The starting design is a 69-residue minibinder that lays the edge of its three-stranded sheet against a strand of its target, an iron-sulfur cluster assembly accessory protein from Cyanophyceae.

Target: MIQITPTAAQEIKRIQRSRNVPDSFLRLSIAKGGCLDFIYQFSLEMEPQEGDRQYSSRNIKILVDPSDETSLADLNLDFSEDLMGGGFRFSNPIATKICNCGQSFQTSP

Starting design: GEDEVSVRVELVDFGGERWFAVRVDSPALERAGLPQYVMYPYDPKERLSPDEVRRIVEARVREWIRARQ

A model of the two together, with the target as the first chain:
Amino acid sequence: MIQITPTAAQEIKRIQRSRNVPDSFLRLSIAKGGCLDFIYQFSLEMEPQEGDRQYSSRNIKILVDPSDETSLADLNLDFSEDLMGGGFRFSNPIATKICNCGQSFQTSP
Amino acid sequence: GEDEVSVRVELVDFGGERWFAVRVDSPALERAGLPQYVMYPYDPKERLSPDEVRRIVEARVREWIRARQ
């Protein structure tokens, strides 16, 4: 289950308001990065697309393409202060294997 | 050794805003249960490069490790 903490939800809602789309969906995806093995991608969309998987956490509406569903299933997203000030923190046990091989997403042991 | 720190940084887009995606490879952070993938907002007034962010984050992680040992 995708989980968004209260502080992360507040920051996502701030971004939605800043972009003047308070009722938007948050699309989450994983893509191959440049110097990173993978990156998380987030976009704000007004409507689901056909085939989307829909989740909700703390009043944040989430869209995931079926191809990413297993890779993102256990994502925990937090927002807190640390080394450089406030930032999003990602915890995803499935995605850690993706970082090592640099290939497509691995979803299981 | 186990005090090794490697930091990688890339500019990414989140919700139409620019962010630094930062991956920290640190056994010390892992042992502490701290997140090793983070995103920090890009500040256009500071105009930091990904390499400058990498150096800053690396230095702060090393300081954190030193302070806890």

On the binder's third strand, Y37 and M39 pair through their backbones with target F90 and F88. Binder F14 rests among target I15, L26, F42 and F88, and binder W19 meets target F79 and F88. The binder's second helix covers the target loop bearing L83 and M84, while binder R8 and R23 form salt bridges with target D37.

All structures and outcomes here are computed; no binding was measured. Each design is made from, and compared with, the best so far, called the reference.

What happens when the starting design takes F14I, Y40H and V61R?

Prediction: A large loss. The binder cannot be placed reliably, so only the old contacts offer clues. F14I removes a ring from a hydrophobic patch, Y40H replaces the hydrogen-bond partner of target D82, and V61R puts a charge near target L83. Any of these could contribute.

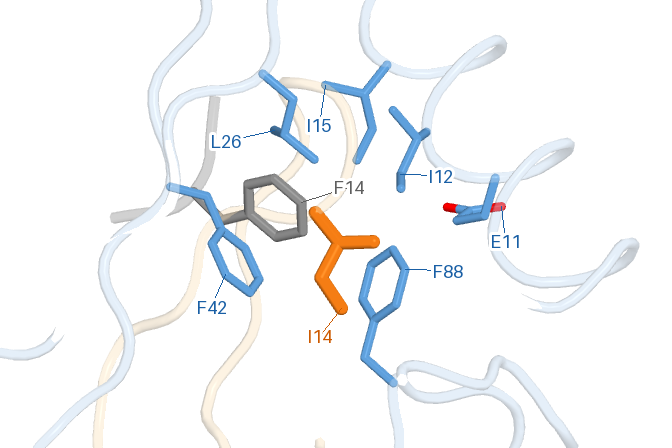
F14I, laid onto the earlier pose, with the old side chain gray, the new one orange and target residues including I15, L26, F42 and F88 blue. In every panel, a dashed line is a polar contact in that particular model; the text counts only contacts that most of the models share.

How does a design with R8S, F14L and Y37T fare?

Prediction: It strongly destabilizes the modelled complex, and no dependable arrangement emerges. Serine cannot keep the salt bridge to target D37, leucine offers less surface than phenylalanine, and threonine is probably too short to span target L36, F38, I39, Y40 and F90 as tyrosine does.

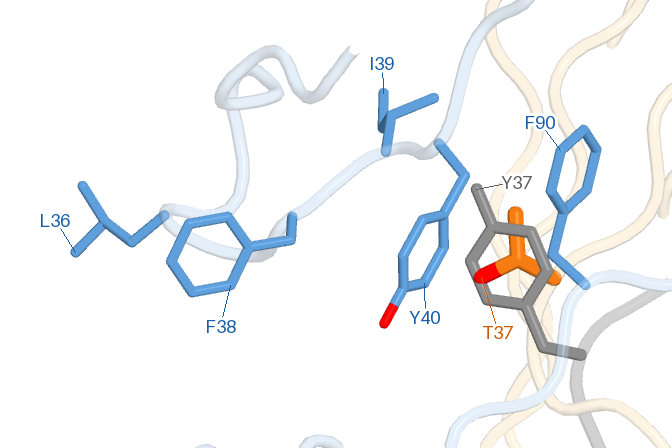
Y37T beside target L36, F38, I39, Y40 and F90.

What follows from W19Y, V57I and R68Q?

Prediction: A loss, so the starting design remains the reference. There, binder W19 lies against target F79 and F88, binder V57 meets target M84, and binder R68 has no lasting partner. The new design's placement is too uncertain to reveal a cause.

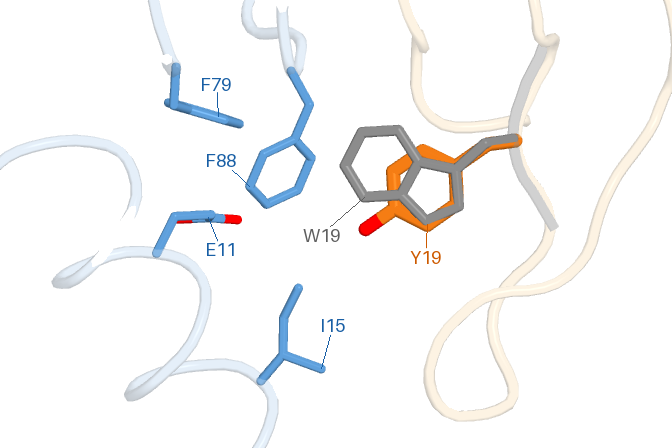
W19Y near target E11, I15, F79 and F88.

What do E10L, Y37Q and Y40L do together?

Prediction: They are predicted to stabilize the complex, and all are carried forward. Binder position 10 leaves target G33, G34 and L36 for the nonpolar I39. Binder Q37 keeps the strand pairing with target F90 and hydrogen-bonds to the backbone of target F38 as well as Y40; a flexible amide suits such exposed backbone groups. Binder L40 gives up the bond to target D82 and sits against target M84 and G85. Elsewhere, binder V38 and W64 reach target M84 and L83, respectively, while binder R23 loses its salt bridge. No mutation can be credited alone.

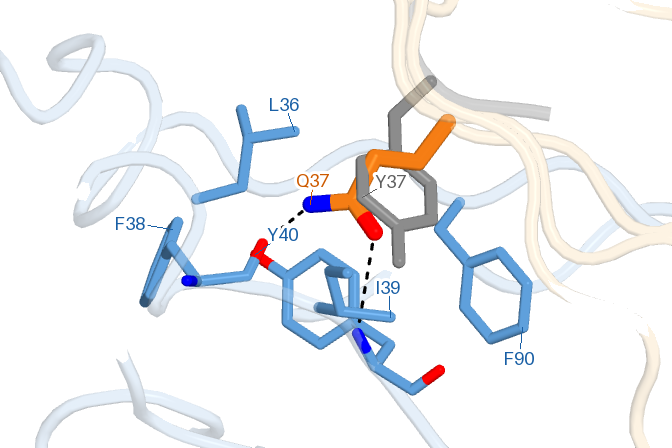
Y37Q with target L36, F38, I39, Y40 and F90.

How does this reference respond to L29F, E30V and Q37S?

Prediction: With a loss. Binder F29 gains contact with target L83 and M84, and position 30 still only grazes target T96. Binder S37 keeps the strand pairing but lacks glutamine's hydrogen bonds to target F38 and Y40, plausibly because it is too short. Binder W19 also loses touch with target F79.

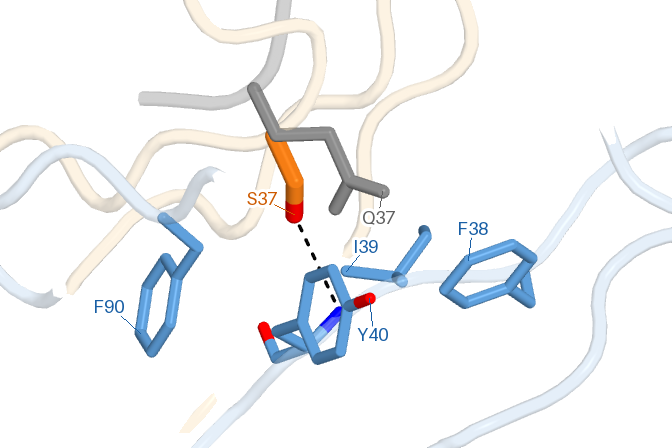
Q37S beside target F38, I39, Y40 and F90.

What is the effect of D13E, D25N and V61I?

Prediction: A gain, making this the reference. Binder positions 13 and 25 make no persistent target contact. Isoleucine, a carbon larger than valine, extends binder position 61 from target L83 to M84 as well. Binder P35 also reaches target M84 as binder L40 leaves it, and binder Q36 adds a backbone bond with target F90. Better loop coverage and strand pairing may both help.

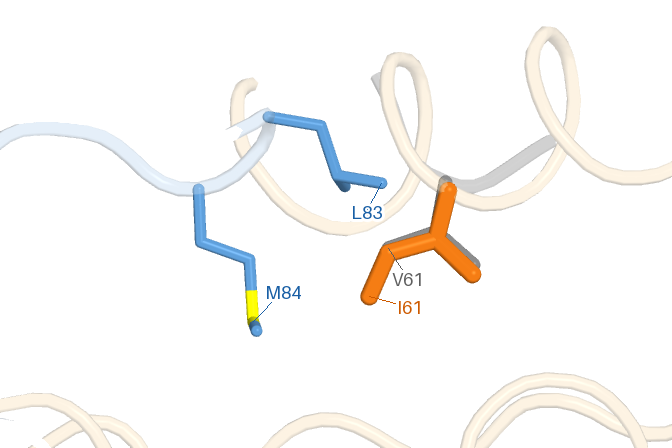
V61I next to target L83 and M84.

What comes of E4R, L10Q and V38E?

Prediction: A large loss. Binder R4 stays out of contact, and Q10 lies against target I39. Binder E38 forms a salt bridge with target R89 but gives up valine's contact with target M84. The binder shifts, and its P35 and I61 also leave that methionine, suggesting that the new charge pair cannot make up for lost nonpolar packing.

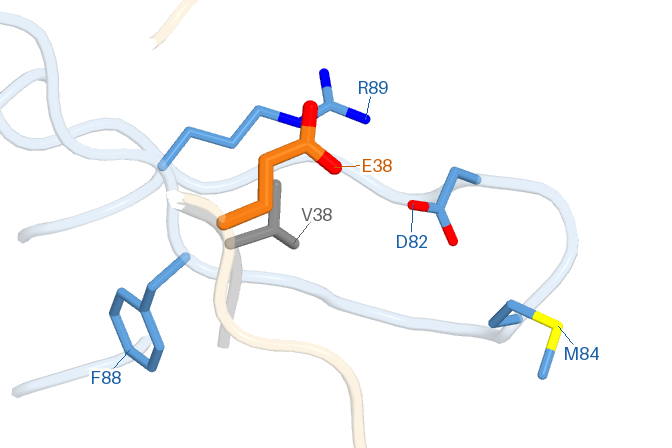
V38E among target D82, M84, F88 and R89.

How do F14M, E30P and P35M compare with the reference?

Prediction: They are expected to destabilize the complex greatly. Binder F14 spans target I15, L26, F42, S43, L44 and F88, whereas methionine, in a displaced binder, meets only target Q41 and F42. Binder position 35 moves from target M84 and R89 to A95, K97 and I98, and binder Q36 loses its pairing with target F90. The new proline may also strain the binder's first helix.

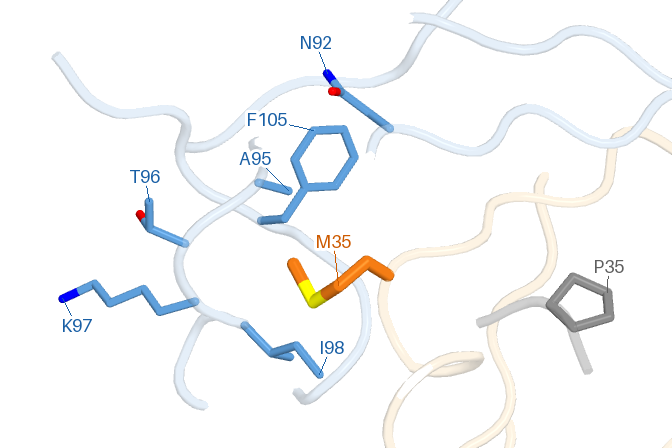
P35M, with the old binder laid onto the new pose, near target A95, T96, K97 and I98.

What if the mutations are F14W, V24F and N25V?

Prediction: A large loss results. Although bigger, binder W14 no longer reaches target L26 or F88, which suggests that shape matters more than bulk in this patch. Binder F24 trades valine's packing against target M84 for a glancing touch on L83, and binder V25 just brushes target L36. The binder moves, shedding more contacts with the target loop.

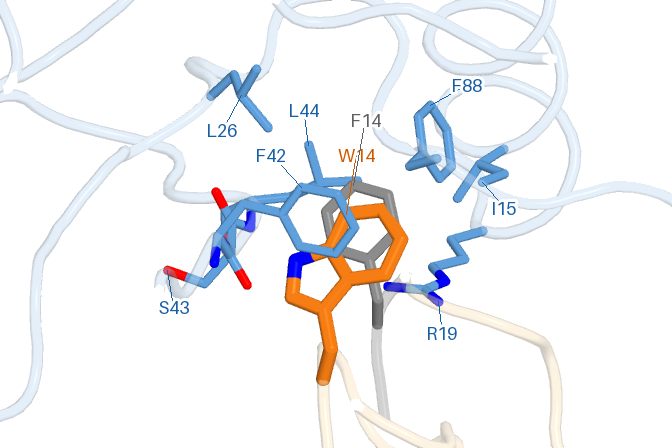
F14W with target I15, L26, F42, S43, L44 and F88.

Where do P27L, L40E and R60Q lead?

Prediction: To a loss. Binder position 27 remains off the interface. Binder E40 only skims the loop where leucine rested on target G85, and binder Q60 loses arginine's contact with target L83. Arginine's long aliphatic stem can serve as packing surface, so both mutations may loosen the hold on this loop.

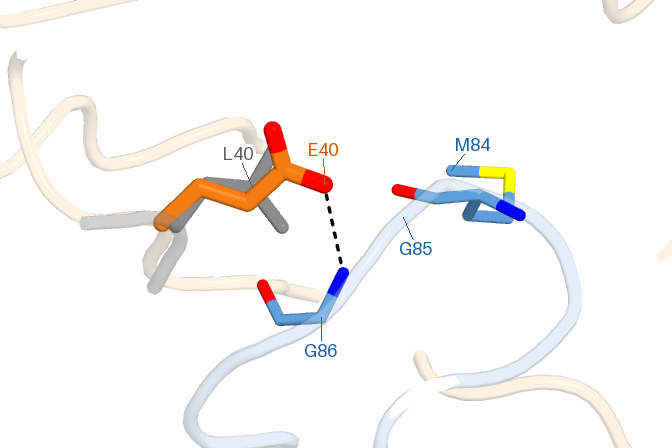
L40E beside target M84, G85 and G86.

How is the complex affected by E17M, M39V and W64V?

Prediction: It is strongly destabilized. Binder position 17 exchanges a salt bridge with target R14 for packing against target R19. Binder V39 keeps its backbone bond to target F88 but falls short of F42, and binder V64 no longer reaches target L83. The binder shifts, drawing its F14 away from target I15 and L26. Reduced side-chain reach is a plausible contributor.

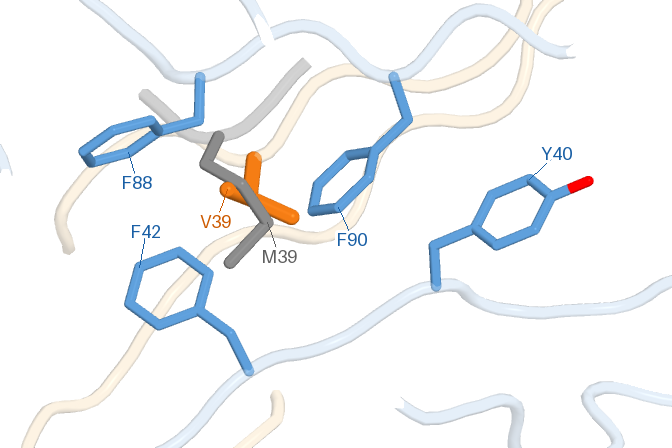
M39V among target Y40, F42, F88 and F90.

What results from F14M, R23K and V57P?

Prediction: A large loss. In a repositioned binder, M14 meets target Q41, F42, F88 and F90 but misses I15 and L26. Binder K23 preserves the hydrogen bond to target F38. Binder P57 loses valine's contact with target M84 and, lacking a backbone NH, may disturb the second helix.

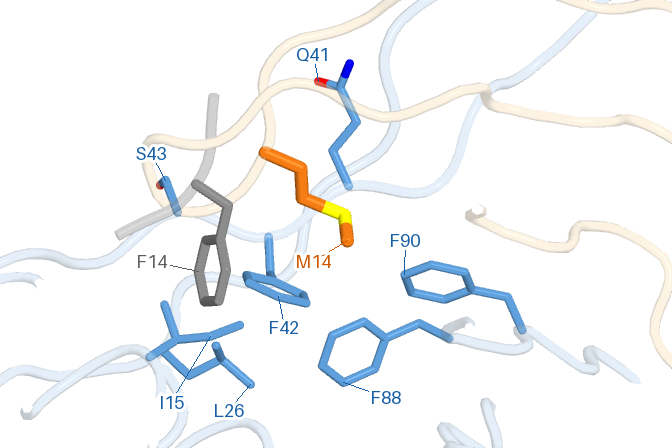
F14M near target I15, L26, Q41, F42, F88 and F90.

How does the reference take E4S, G15V and R60S?

Prediction: The mutations sharply destabilize the modelled complex. Binder S4 has no regular partner, and S60 keeps only a faint touch on target L83. Binder V15 engages target F42 and R19, but the binder shifts and its F14 loses target I15, L26 and L44. Glycine may permit a turn that seats the neighbouring ring, though this design does not isolate that effect.

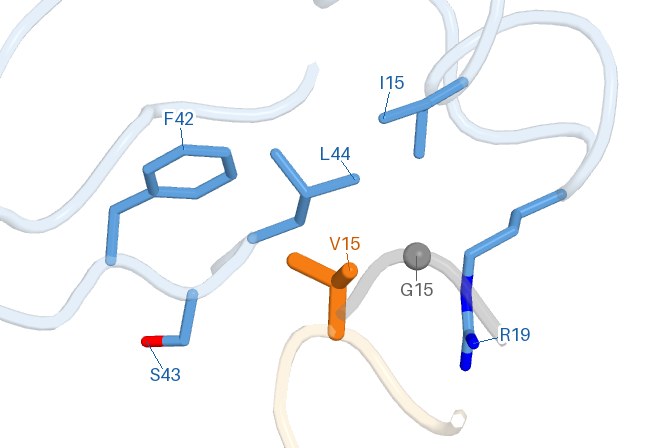
G15V beside target I15, R19, F42, S43 and L44.

What about F14L, E30D and Q36E?

Prediction: The loss is large. Binder L14 retains part of its patch but misses target L26 and F88. Binder E36 keeps the pairing with target F90 and bonds to target Y40, yet drops glutamine's contacts with target S91 and N92. Binder position 30 stays peripheral. Incomplete filling of the hydrophobic patch is one likely factor.

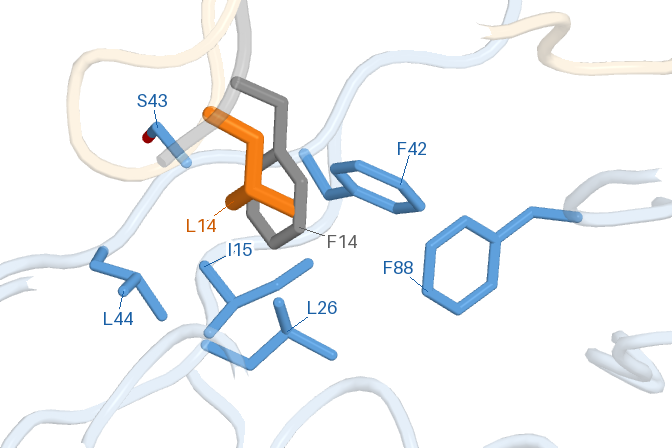
F14L among target I15, L26, F42, S43, L44 and F88.

What changes with E4L, G16W and R23I?

Prediction: This design is predicted to destabilize the complex. Binder L4 remains unengaged, and W16 leans on target R19. Binder I23 keeps contact with target I39 but loses arginine's packing and hydrogen bond with target F38. The contacts do not single out a cause; replacing a loop glycine may carry its own cost.

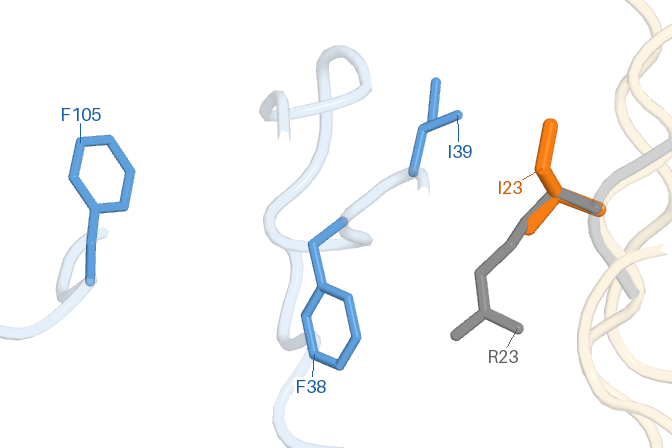
R23I near target F38, I39 and F105.

How do L10H, G16F and E30G turn out?

Prediction: As a large loss. Binder H10 and F16 make fuller contact with target I39 and R19, respectively, while binder Q36 loses packing against target S91 and N92. These changes explain the size of the loss poorly. Removing glycine from a loop and placing one in a helix may both disfavor the binder's fold.

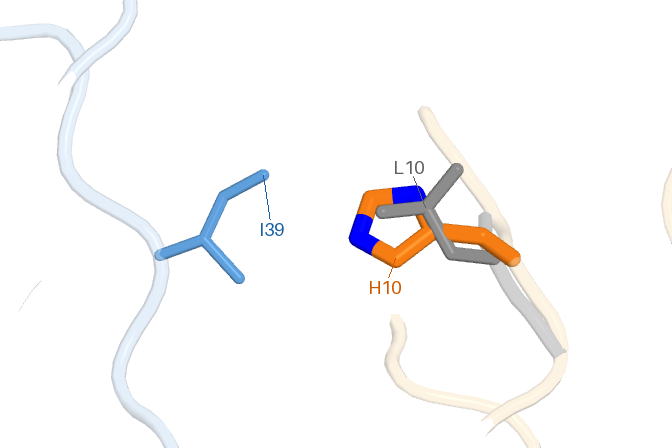
L10H next to target I39.

What is the outcome of L10V, F14S and R60M?

Prediction: The complex is expected to be greatly destabilized. Binder V10 rests on target I39. Binder S14 hydrogen-bonds to the backbone of target F42 but abandons the rest of the patch, which a small polar side chain is ill suited to cover. Binder M60 loses target L83, and as the binder moves, its P35 and V38 leave target M84.

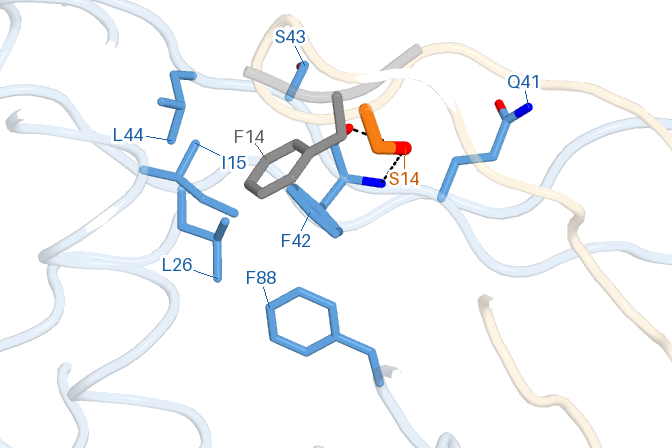
F14S with target I15, L26, F42, L44 and F88.

What do V9A, W19Y and R23V bring?

Prediction: A gain, and all three enter the reference. Binder position 9 has no lasting target contact before or after. Binder Y19 keeps target F88 but loses I15 and F79, while binder V23 keeps target I39 but loses F38. These thinner contacts do not explain the gain. Valine's preference for strands might help, and the bond from arginine to target F38 appears dispensable.

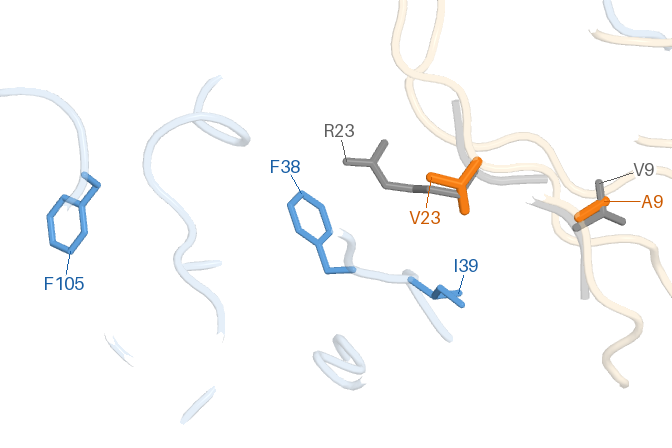
R23V and V9A, shown with target F38, I39 and F105.

How does this reference fare with V12R, Y19W and L34Y?

Prediction: The mutations are predicted to stabilize the complex and are kept. Binder R12 lightly touches target I39 and Q41, and the restored W19 regains target F79. Where leucine only skimmed target D82, L83 and M84, binder Y34 settles against them, although binder L29 loses target M84. Broader aromatic surfaces at positions 19 and 34 plausibly help, but their shares cannot be separated.

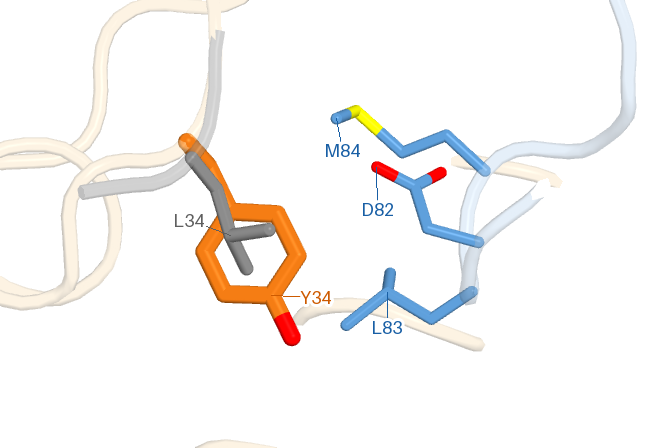
L34Y beside target D82, L83 and M84.

This last design is the best overall, a large predicted gain over the start with a confidently modelled interface. It carries V9A, E10L, V12R, D13E, R23V, D25N, L34Y, Y37Q, Y40L and V61I.

Final design: GEDEVSVRALLREFGGERWFAVVVNSPALERAGYPQQVMLPYDPKERLSPDEVRRIVEARIREWIRARQ

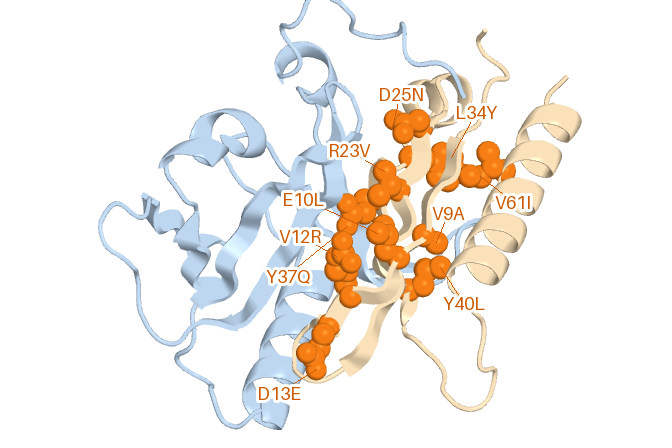
The whole final complex, with the target pale blue, the binder pale orange and side chains that differ from the start as orange spheres.

Because the mutations come in groups, preferences at single positions are inferences. The predictions favor a binder whose positions 36, 37 and 39 pair with the target strand at F88 and F90. Glutamine suits binder positions 36 and 37, where it can reach target backbone groups, and methionine at 39 is long enough to meet target F42. Beside this strand they favor phenylalanine at binder position 14, since every design replacing it suffers a large predicted loss, and an aromatic ring at 19. They also favor surrounding target L83 and M84 with nonpolar surface, supplied by binder V24, Y34, P35, V38, V57, I61, W64 and probably the stem of R60. At the edge, binder R8 keeps its salt bridge with target D37, and binder L10 covers target I39.

The predictions disfavor designs that put acidic residues at binder positions 38 or 40, shrink the side chains at 37, 39, 60 or 64 to much shorter ones, replace the loop glycines at 15 and 16, or introduce proline or glycine into the helices.